# Swapping side chains on a nanobody against an archaeal heavy-metal-associated domain

The starting design was a 121-residue nanobody that laid its three binding loops across a helix and the neighboring strand of its target, a heavy-metal-associated domain-containing protein from a Nitrososphaeria archaeon. All structures and binding outcomes here were computed, not measured.

Target sequence: MVEGKARGVFRILNMDCTSCTRAISRTLYKLDGVIDVSFNYISDKIYVEYDPEKVTMDDIKKAVKKIGFKIIEF

Starting binder, numbered sequentially rather than by an antibody scheme: QVQLQESGGGLVQAGGSLRLSCTYSGQTDDIVAFGWFRQAPGKERETVATIFVYHGRTQYADAVKGRFTISRDNAKDTVYLEMNSLKPEDTAVYYCASHYLDDGGNAEWNWGQGTQVTVSS

Computed backbone of the complex, before any changes:
């Protein structure tokens, strides 16, 4: 049984808007199971710590896509 | 910015109970979680309990599960830590904290001044 913390990272297109990252952060913190969200503006990466029994990286990525951002492979 | 004001610390015998209170004020719309942290002499500050603002979920350190309860009363702008079955190893300075979104969307912990809890055997 996996303990209750996992970490993931993904990149999005056009993460050069500070109001955009705040919107992403608010959206992700509303998901049950999201523990921490952080951003690296140089690499356009989003780091998420989460409870994998409550939420998946696919759920997290879908929430970001739903508010208008494109996920890109890195 | 968010101001945090802790109260309720003190000296208590092992097996006893305390309730810590933390009132918060200021720019509270950007808080995503509240927490209680503690730091014993010679040790690193550690998370004790967290309550998430949007969905209300709580998390606890293993050492306090079943004994401590974090809660929030929105009407009073207050976060509580109910501490039961206290043990000498719970002796520490306890800090109320808010997990606050900065302008870039990163959440940072902002701590209060701390309140001493001492559990005697």
């Amino acid at each position: 049984m996996v303990e209750g913390k996992a970490r993931g990272v993904f990149r999005i297109l056009n993460m050069d808007c500070t109001s955009c990252t705040r919107a992403i952060s608010r959206t992700l913190y509303k998901l049950d199971g999201v523990i921490d969200v952080s951003f690296n503006y140089i690499s356009d990466k989003i780091y998420v710590e989460y409870d994998p029994e409550k939420v998946t990286m696919d759920d997290i990525k879908k929430a970001v896509k739903k508010i208008g951002f494109k996920i890109i492979e890195f | 910015q968010v101001q945090l004001q802790e109260s309720g610390g003190g000296l208590v015998q092992a097996g006893g109970s305390l309730r810590l209170s933390c009132t918060y004020s200021g720019q509270t719309d950007d808080i995503v979680a509240f927490g209680w942290f503690r730091q014993a002499p010679g040790k690193e500050r550690e998370t004790v309990a967290t309550i998430f603002v949007y969905h209300g979920r709580t998390q606890y350190a293993d050492a306090v599960k079943g004994r401590f309860t974090i809660s929030r009363d929105n009407a009073k702008d207050t976060v509580y830590l109910e501490m039961n079955s206290l043990k000498p190893e719970d002796t520490a300075v306890y800090y109320c904290a808010s997990h606050y979104l900065d302008d870039g969307g990163n959440a940072e912990w902002n701590w209060g001044q701390g309140t001493q809890v001492t559990v005697s055997s």

In the binder's CDR1 loop, D30 formed salt bridges with target R22 and R26, and V32 rested against target Y29. In CDR2, Y54 hydrogen-bonded to target R26 and lay against Y29 and K30. Binder F52 and Q59 met target I35, while binder H55 and R57 met target D32. CDR3 reached both the strand, through H99 and N106, and the helix, through L101 and a run of backbone hydrogen bonds.

Each round began from the best design so far, called the parent sequence.

## Round 1: Y54F, H55N and G104N

Y54F, H55N and G104N together were predicted to weaken binding sharply. The variant had no reliable pose, leaving only the old contacts as a guide. Phenylalanine lacks the hydroxyl that Y54 could offer target R26, H55 had leaned on target D32, and G104 had made backbone hydrogen bonds to target T21 and Y41. Any of these changes could have contributed.

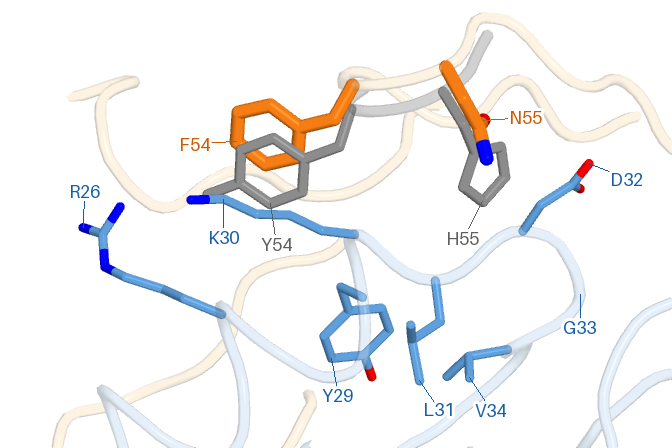
Y54F and H55N, overlaid on the parent's pose near target R26, Y29, K30 and D32, with old side chains gray, new ones orange and target residues blue. In every panel, a dashed line is a polar contact in that particular model; some don't hold up in repeat predictions, and the text doesn't count them.

## Round 2: L101Y and D102Y

The pair L101Y and D102Y was expected to make the complex much weaker. Both original residues had hydrogen-bonded through their backbones to target R22, and the leucine had nestled against target S25 and Y29. Adjacent tyrosines may have been too bulky so close to the helix, though no dependable pose emerged to confirm it.

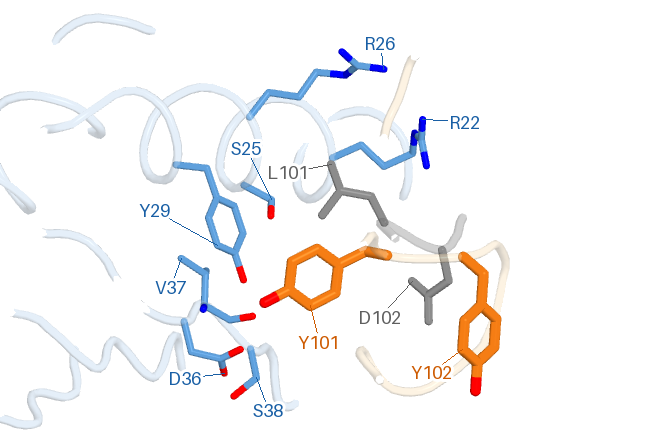
L101Y and D102Y, overlaid on the parent's pose near target R22, S25, R26 and Y29.

## Round 3: R57N, H99R and G104N

With R57N, H99R and G104N in place, predicted binding rose. Binder R99 formed a salt bridge with target D36, where histidine had made a hydrogen bond. Binder position 57 made the opposite trade with target D32, and N104 kept the backbone bond to target T21 but not Y41. Binder Y54 and L101 settled against target R26, while hydrogen bonds from Y54 and D102 dropped away.

A long, positive side chain plausibly suited the acidic D36, but the swaps share the credit. All three entered the parent sequence.

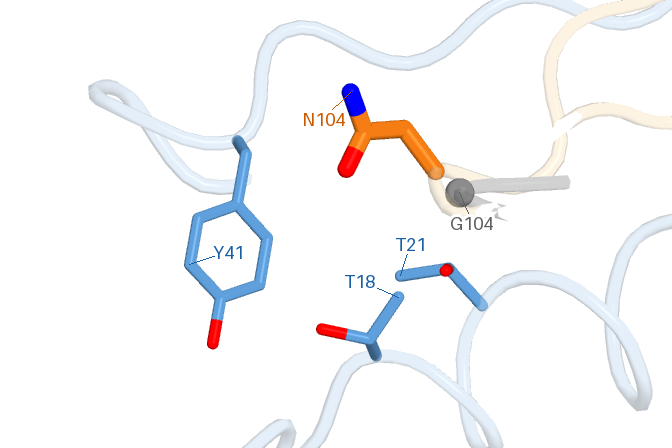
G104N beside target T18, T21 and Y41.

## Round 4: F52L, Y54G and L101G

Introducing F52L, Y54G and L101G gave far looser modeled binding. The glycines removed side chains that had covered target S25, R26, Y29 and K30, and leucine replaced the ring against target I35. The binder could not be placed with confidence, probably because so much contact surface had gone.

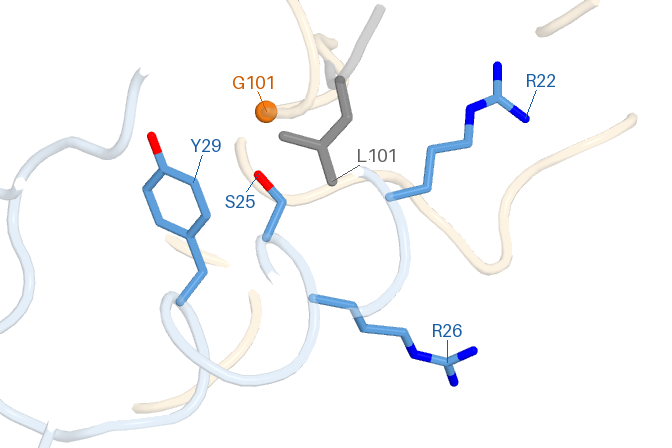
L101G beside target R22, S25, R26 and Y29.

## Round 5: V32L, R99Y and L101D

With V32L, R99Y and L101D installed, the design was predicted to be a far inferior binder, and its pose was uncertain. Tyrosine could not replace the salt bridge to target D36, aspartate put a charge where leucine had fitted against the helix, and binder position 32 grew bulkier beside target Y29. Each was a plausible cost.

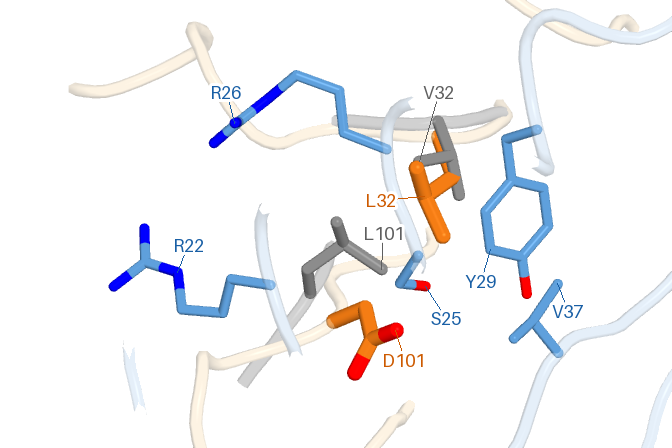
L101D and V32L, overlaid on the parent's pose near target R22, S25, R26 and Y29.

## Round 6: Y54E

On its own, Y54E was predicted to weaken binding. The tyrosine had lain across target R26, Y29 and K30, whereas glutamate kept only K30. Binder H55 also lost a hydrogen bond to the backbone of target V34, although binder Q59 and D102 regained contacts. An acid might look attractive beside arginine and lysine, but this patch apparently gained more from tyrosine's broad surface.

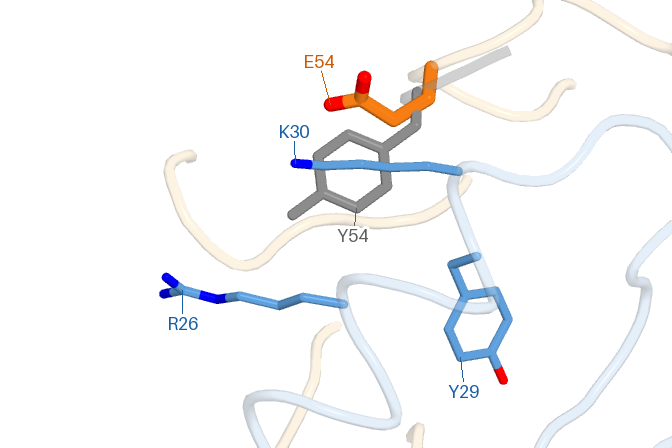
Y54E beside target R26, Y29 and K30.

## Round 7: D102G

D102G was expected to strengthen the complex. Aspartate and glycine both only grazed target R22, so direct contacts did not explain the gain. Nearby, binder L101 shifted from target Y29 to R22, and binder Q59 came against target I35. Glycine's flexibility may have let CDR3 settle more comfortably. The swap joined the parent sequence.

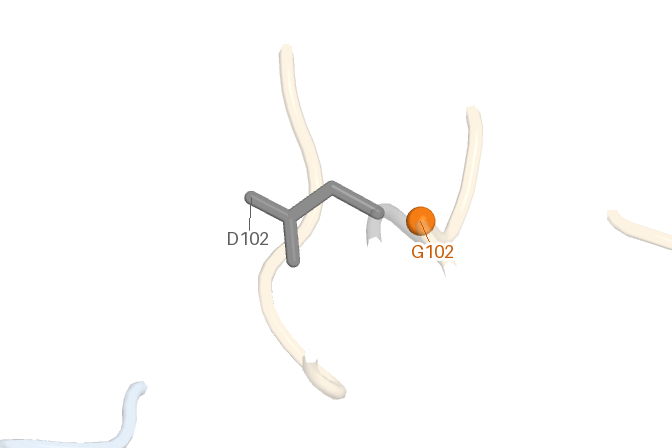
D102G, with no target residue close enough to be drawn.

## Round 8: V32F, L101T and D103W

With V32F, L101T and D103W in place, computed binding fell steeply. Binder F32 still met target Y29, and T101 hydrogen-bonded to target R22 and S25. However, W103 gave up a salt bridge with target R22 to lean on T18, and neither binder 101 nor Y54 still lay against target R26. The new bonds apparently could not repay those losses.

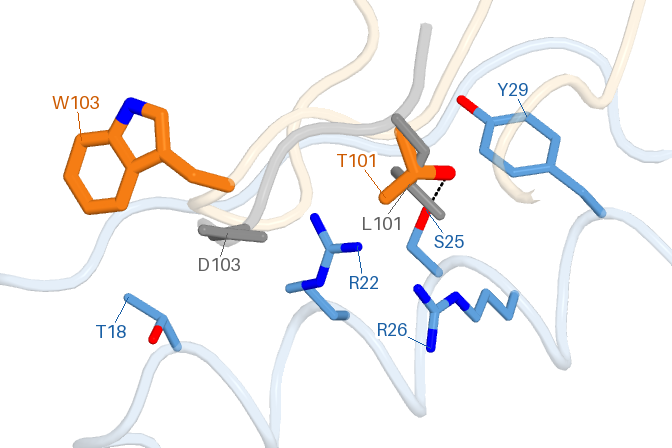
L101T and D103W beside target T18, R22, S25 and R26.

## Round 9: V32T, Y54I and Y100F

Introducing V32T, Y54I and Y100F led to much looser predicted binding, with no trustworthy pose. Threonine put a hydroxyl into the nonpolar contact with target Y29, and isoleucine replaced the flat ring spanning target R26, Y29 and K30. Binder Y100 had only brushed target R22, though it may have helped shape its own loop.

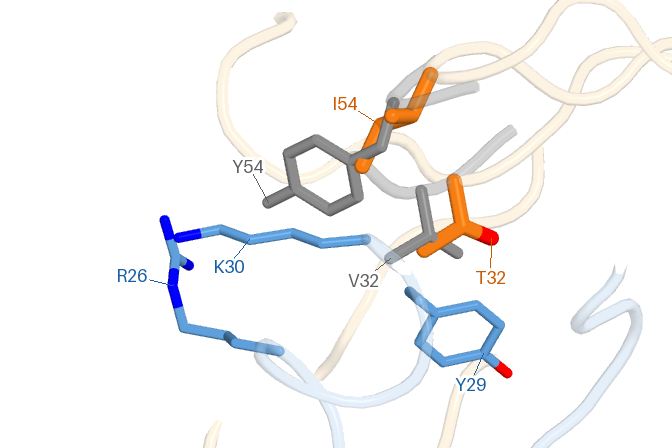
Y54I and V32T beside target R26, Y29 and K30.

## Round 10: L101V and A107S

Carrying L101V and A107S, the nanobody was modeled as a much poorer binder. Leucine had reached target R22, S25 and R26, while the shorter valine sat against Y29 instead. Binder S107 gained a hydrogen bond to target Y29, but binder Y54 slipped off target R26. As in round 8, a new polar contact seemed a poor substitute for a snug fit along the helix.

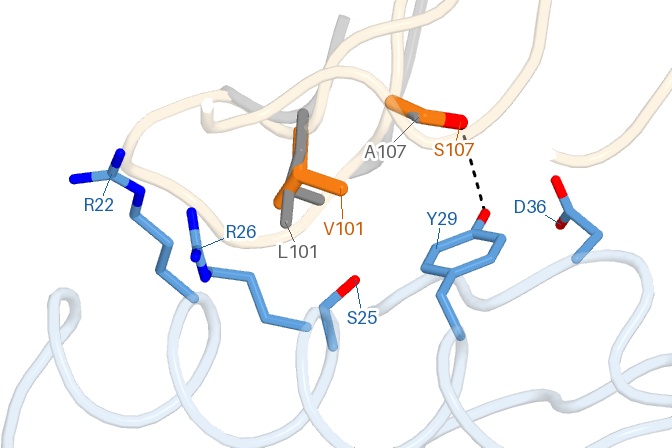
L101V and A107S beside target R22, S25, R26 and Y29.

## Round 11: F52Q

F52Q was predicted to leave binding about unchanged. Glutamine stayed against target I35 and added a hydrogen bond to its backbone, and binder H55 gained one to the backbone of target L31. Binder Y54, though, no longer rested on target R26. The gains and loss may have canceled, and the parent sequence kept F52.

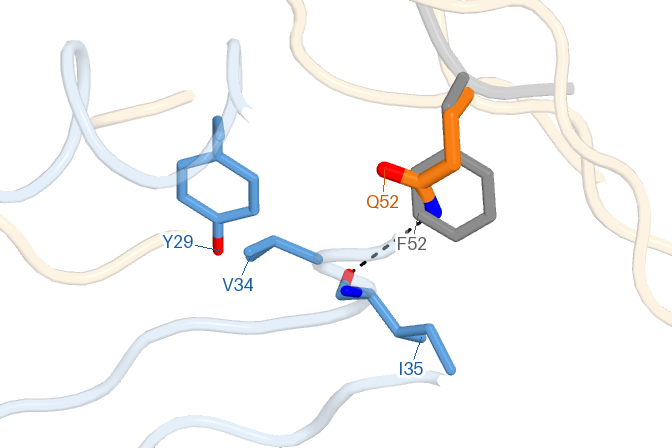
F52Q beside target Y29, V34 and I35.

## Round 12: V32E, R99H and N104M

V32E, R99H and N104M were expected to weaken the complex greatly, and no convincing pose was found. Glutamate brought a charge to the contact with target Y29, histidine probably forfeited the salt bridge to target D36, and methionine replaced an asparagine lying against target Y41. The starting design had held a pose with H99, so that reversal seemed unlikely to be the whole story.

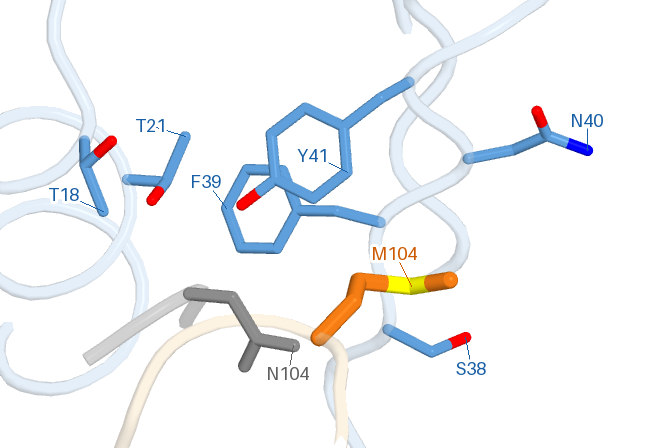
N104M, overlaid on the parent's pose near target T18, T21, F39 and Y41.

## Round 13: H55N, Q59Y and Y100D

With H55N, Q59Y and Y100D in place, predicted binding fell. Histidine had pressed on target D32 and hydrogen-bonded to the backbone of V34, but asparagine only skimmed that loop. Binder Y59 kept the contact with target I35, and D100 found no lasting partner. Binder L101 stopped leaning on target R22, though it and G102 gained backbone bonds there. The slacker hold at position 55 was one plausible cause.

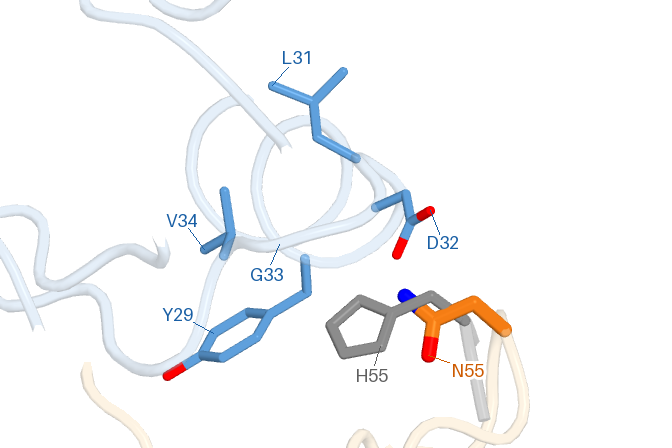
H55N beside target L31, D32, G33 and V34.

## Round 14: D30S and F52W

Introducing D30S and F52W gave tighter modeled binding. Tryptophan lay against target I35 and hydrogen-bonded to its backbone, as glutamine had, while offering a large aromatic face. Serine traded salt bridges with target R22 and R26 for a hydrogen bond to R22. Target R26 then picked up hydrogen bonds from binder Y54 and the backbone of binder D29, while binder Q59 left target I35.

Either swap could have driven the gain, and both entered the parent sequence.

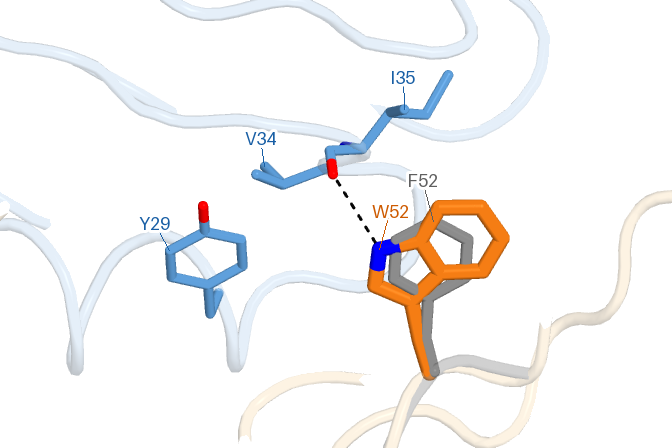
F52W beside target Y29, V34 and I35.

## Round 15: G102P and N106G

With G102P and N106G installed, the design was computed to be a far weaker binder. Proline rested on target S25 but lost glycine's backbone bond to R22, and G106 lost asparagine's bond to the backbone of target F39. Binder D103 and G105 found new backbone bonds, while D29 and N104 lost theirs. Stiffening one point and loosening another probably reshaped CDR3.

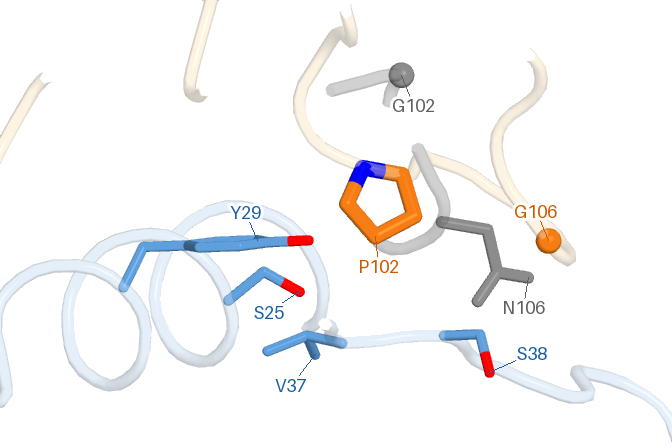
G102P and N106G near target S25, Y29, V37 and S38, with the old binder overlaid on the new pose.

## Round 16: R99V and G105Q

R99V with G105Q was predicted to weaken binding severely, leaving the pose unresolved. Valine could not form a salt bridge with target D36. Binder G105 had bonded to target S25 through its backbone, a close approach that may have left no room for glutamine.

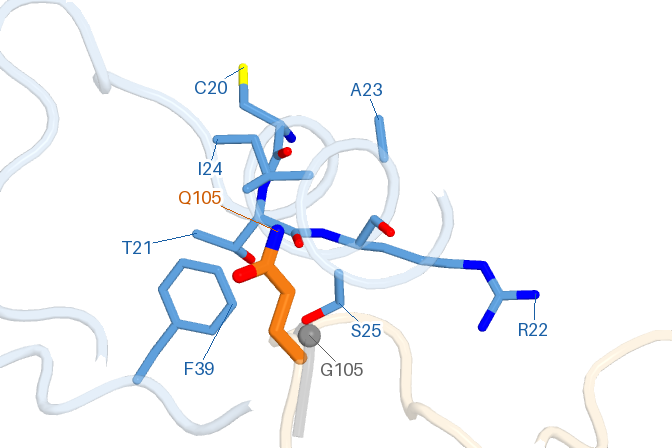
G105Q, overlaid on the parent's pose near target T21, I24, S25 and F39.

## Round 17: Y54T, D103N and A107G

Y54T, D103N and A107G were expected to leave the complex much weaker. Threonine touched target Y29 and bonded to its backbone, but lost tyrosine's contacts with R26 and K30. Binder D29 also lost its bond to target R26, and binder L101 shifted from target R22 to Y29. Binder positions 103 and 107 had hardly engaged the target, making Y54T the likeliest cause, though it was not tested alone.

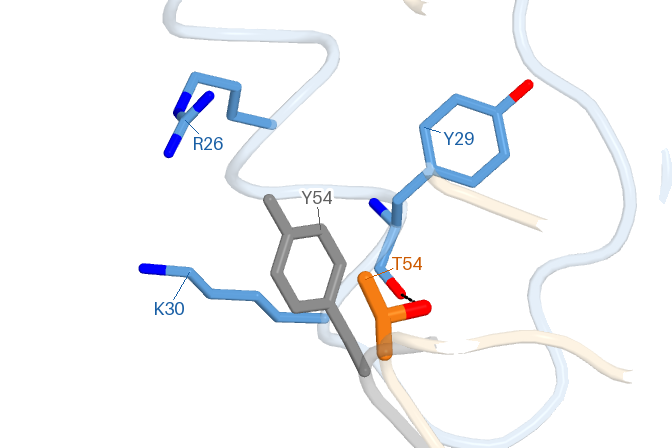
Y54T beside target R26, Y29 and K30.

## The final design and what the target wants

The best design was the parent sequence established in round 14, carrying D30S, F52W, R57N, H99R, D102G and G104N. It was predicted to bind far better than the start, with a confidently modeled interface.

Final sequence: QVQLQESGGGLVQAGGSLRLSCTYSGQTDSIVAFGWFRQAPGKERETVATIWVYHGNTQYADAVKGRFTISRDNAKDTVYLEMNSLKPEDTAVYYCASRYLGDNGNAEWNWGQGTQVTVSS

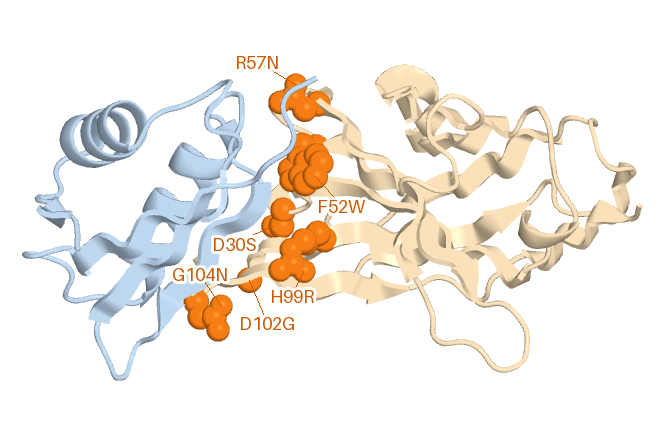
The whole final complex, with the target pale blue, the binder pale orange and side chains that differ from the start as orange spheres.

Along the target helix, from R22 to K30, the predictions favored close-fitting, uncharged binder side chains: valine at 32, tyrosine at 54 and leucine at 101. Every variant that replaced one of them fared worse, although only Y54E was tested alone.

Along the target strand and adjoining loop, they favored binder R99 opposite target D36, binder W52 against target I35, and binder H55 and N57 beside target D32. Binder S30 served at target R22 despite giving up salt bridges. These preferences all came from combined swaps, so their individual weights remain uncertain.

In CDR3, they favored a backbone free to approach the target. Glycine at 102 was the only gain traced to a single swap, and the best design also held G105 at target S25, with asparagines at 104 and 106 reaching target Y41 and F39. The predictions argued against crowding or stiffening this loop, removing the positive charge facing target D36, and trading the fit along the helix for extra charges or hydrogen bonds.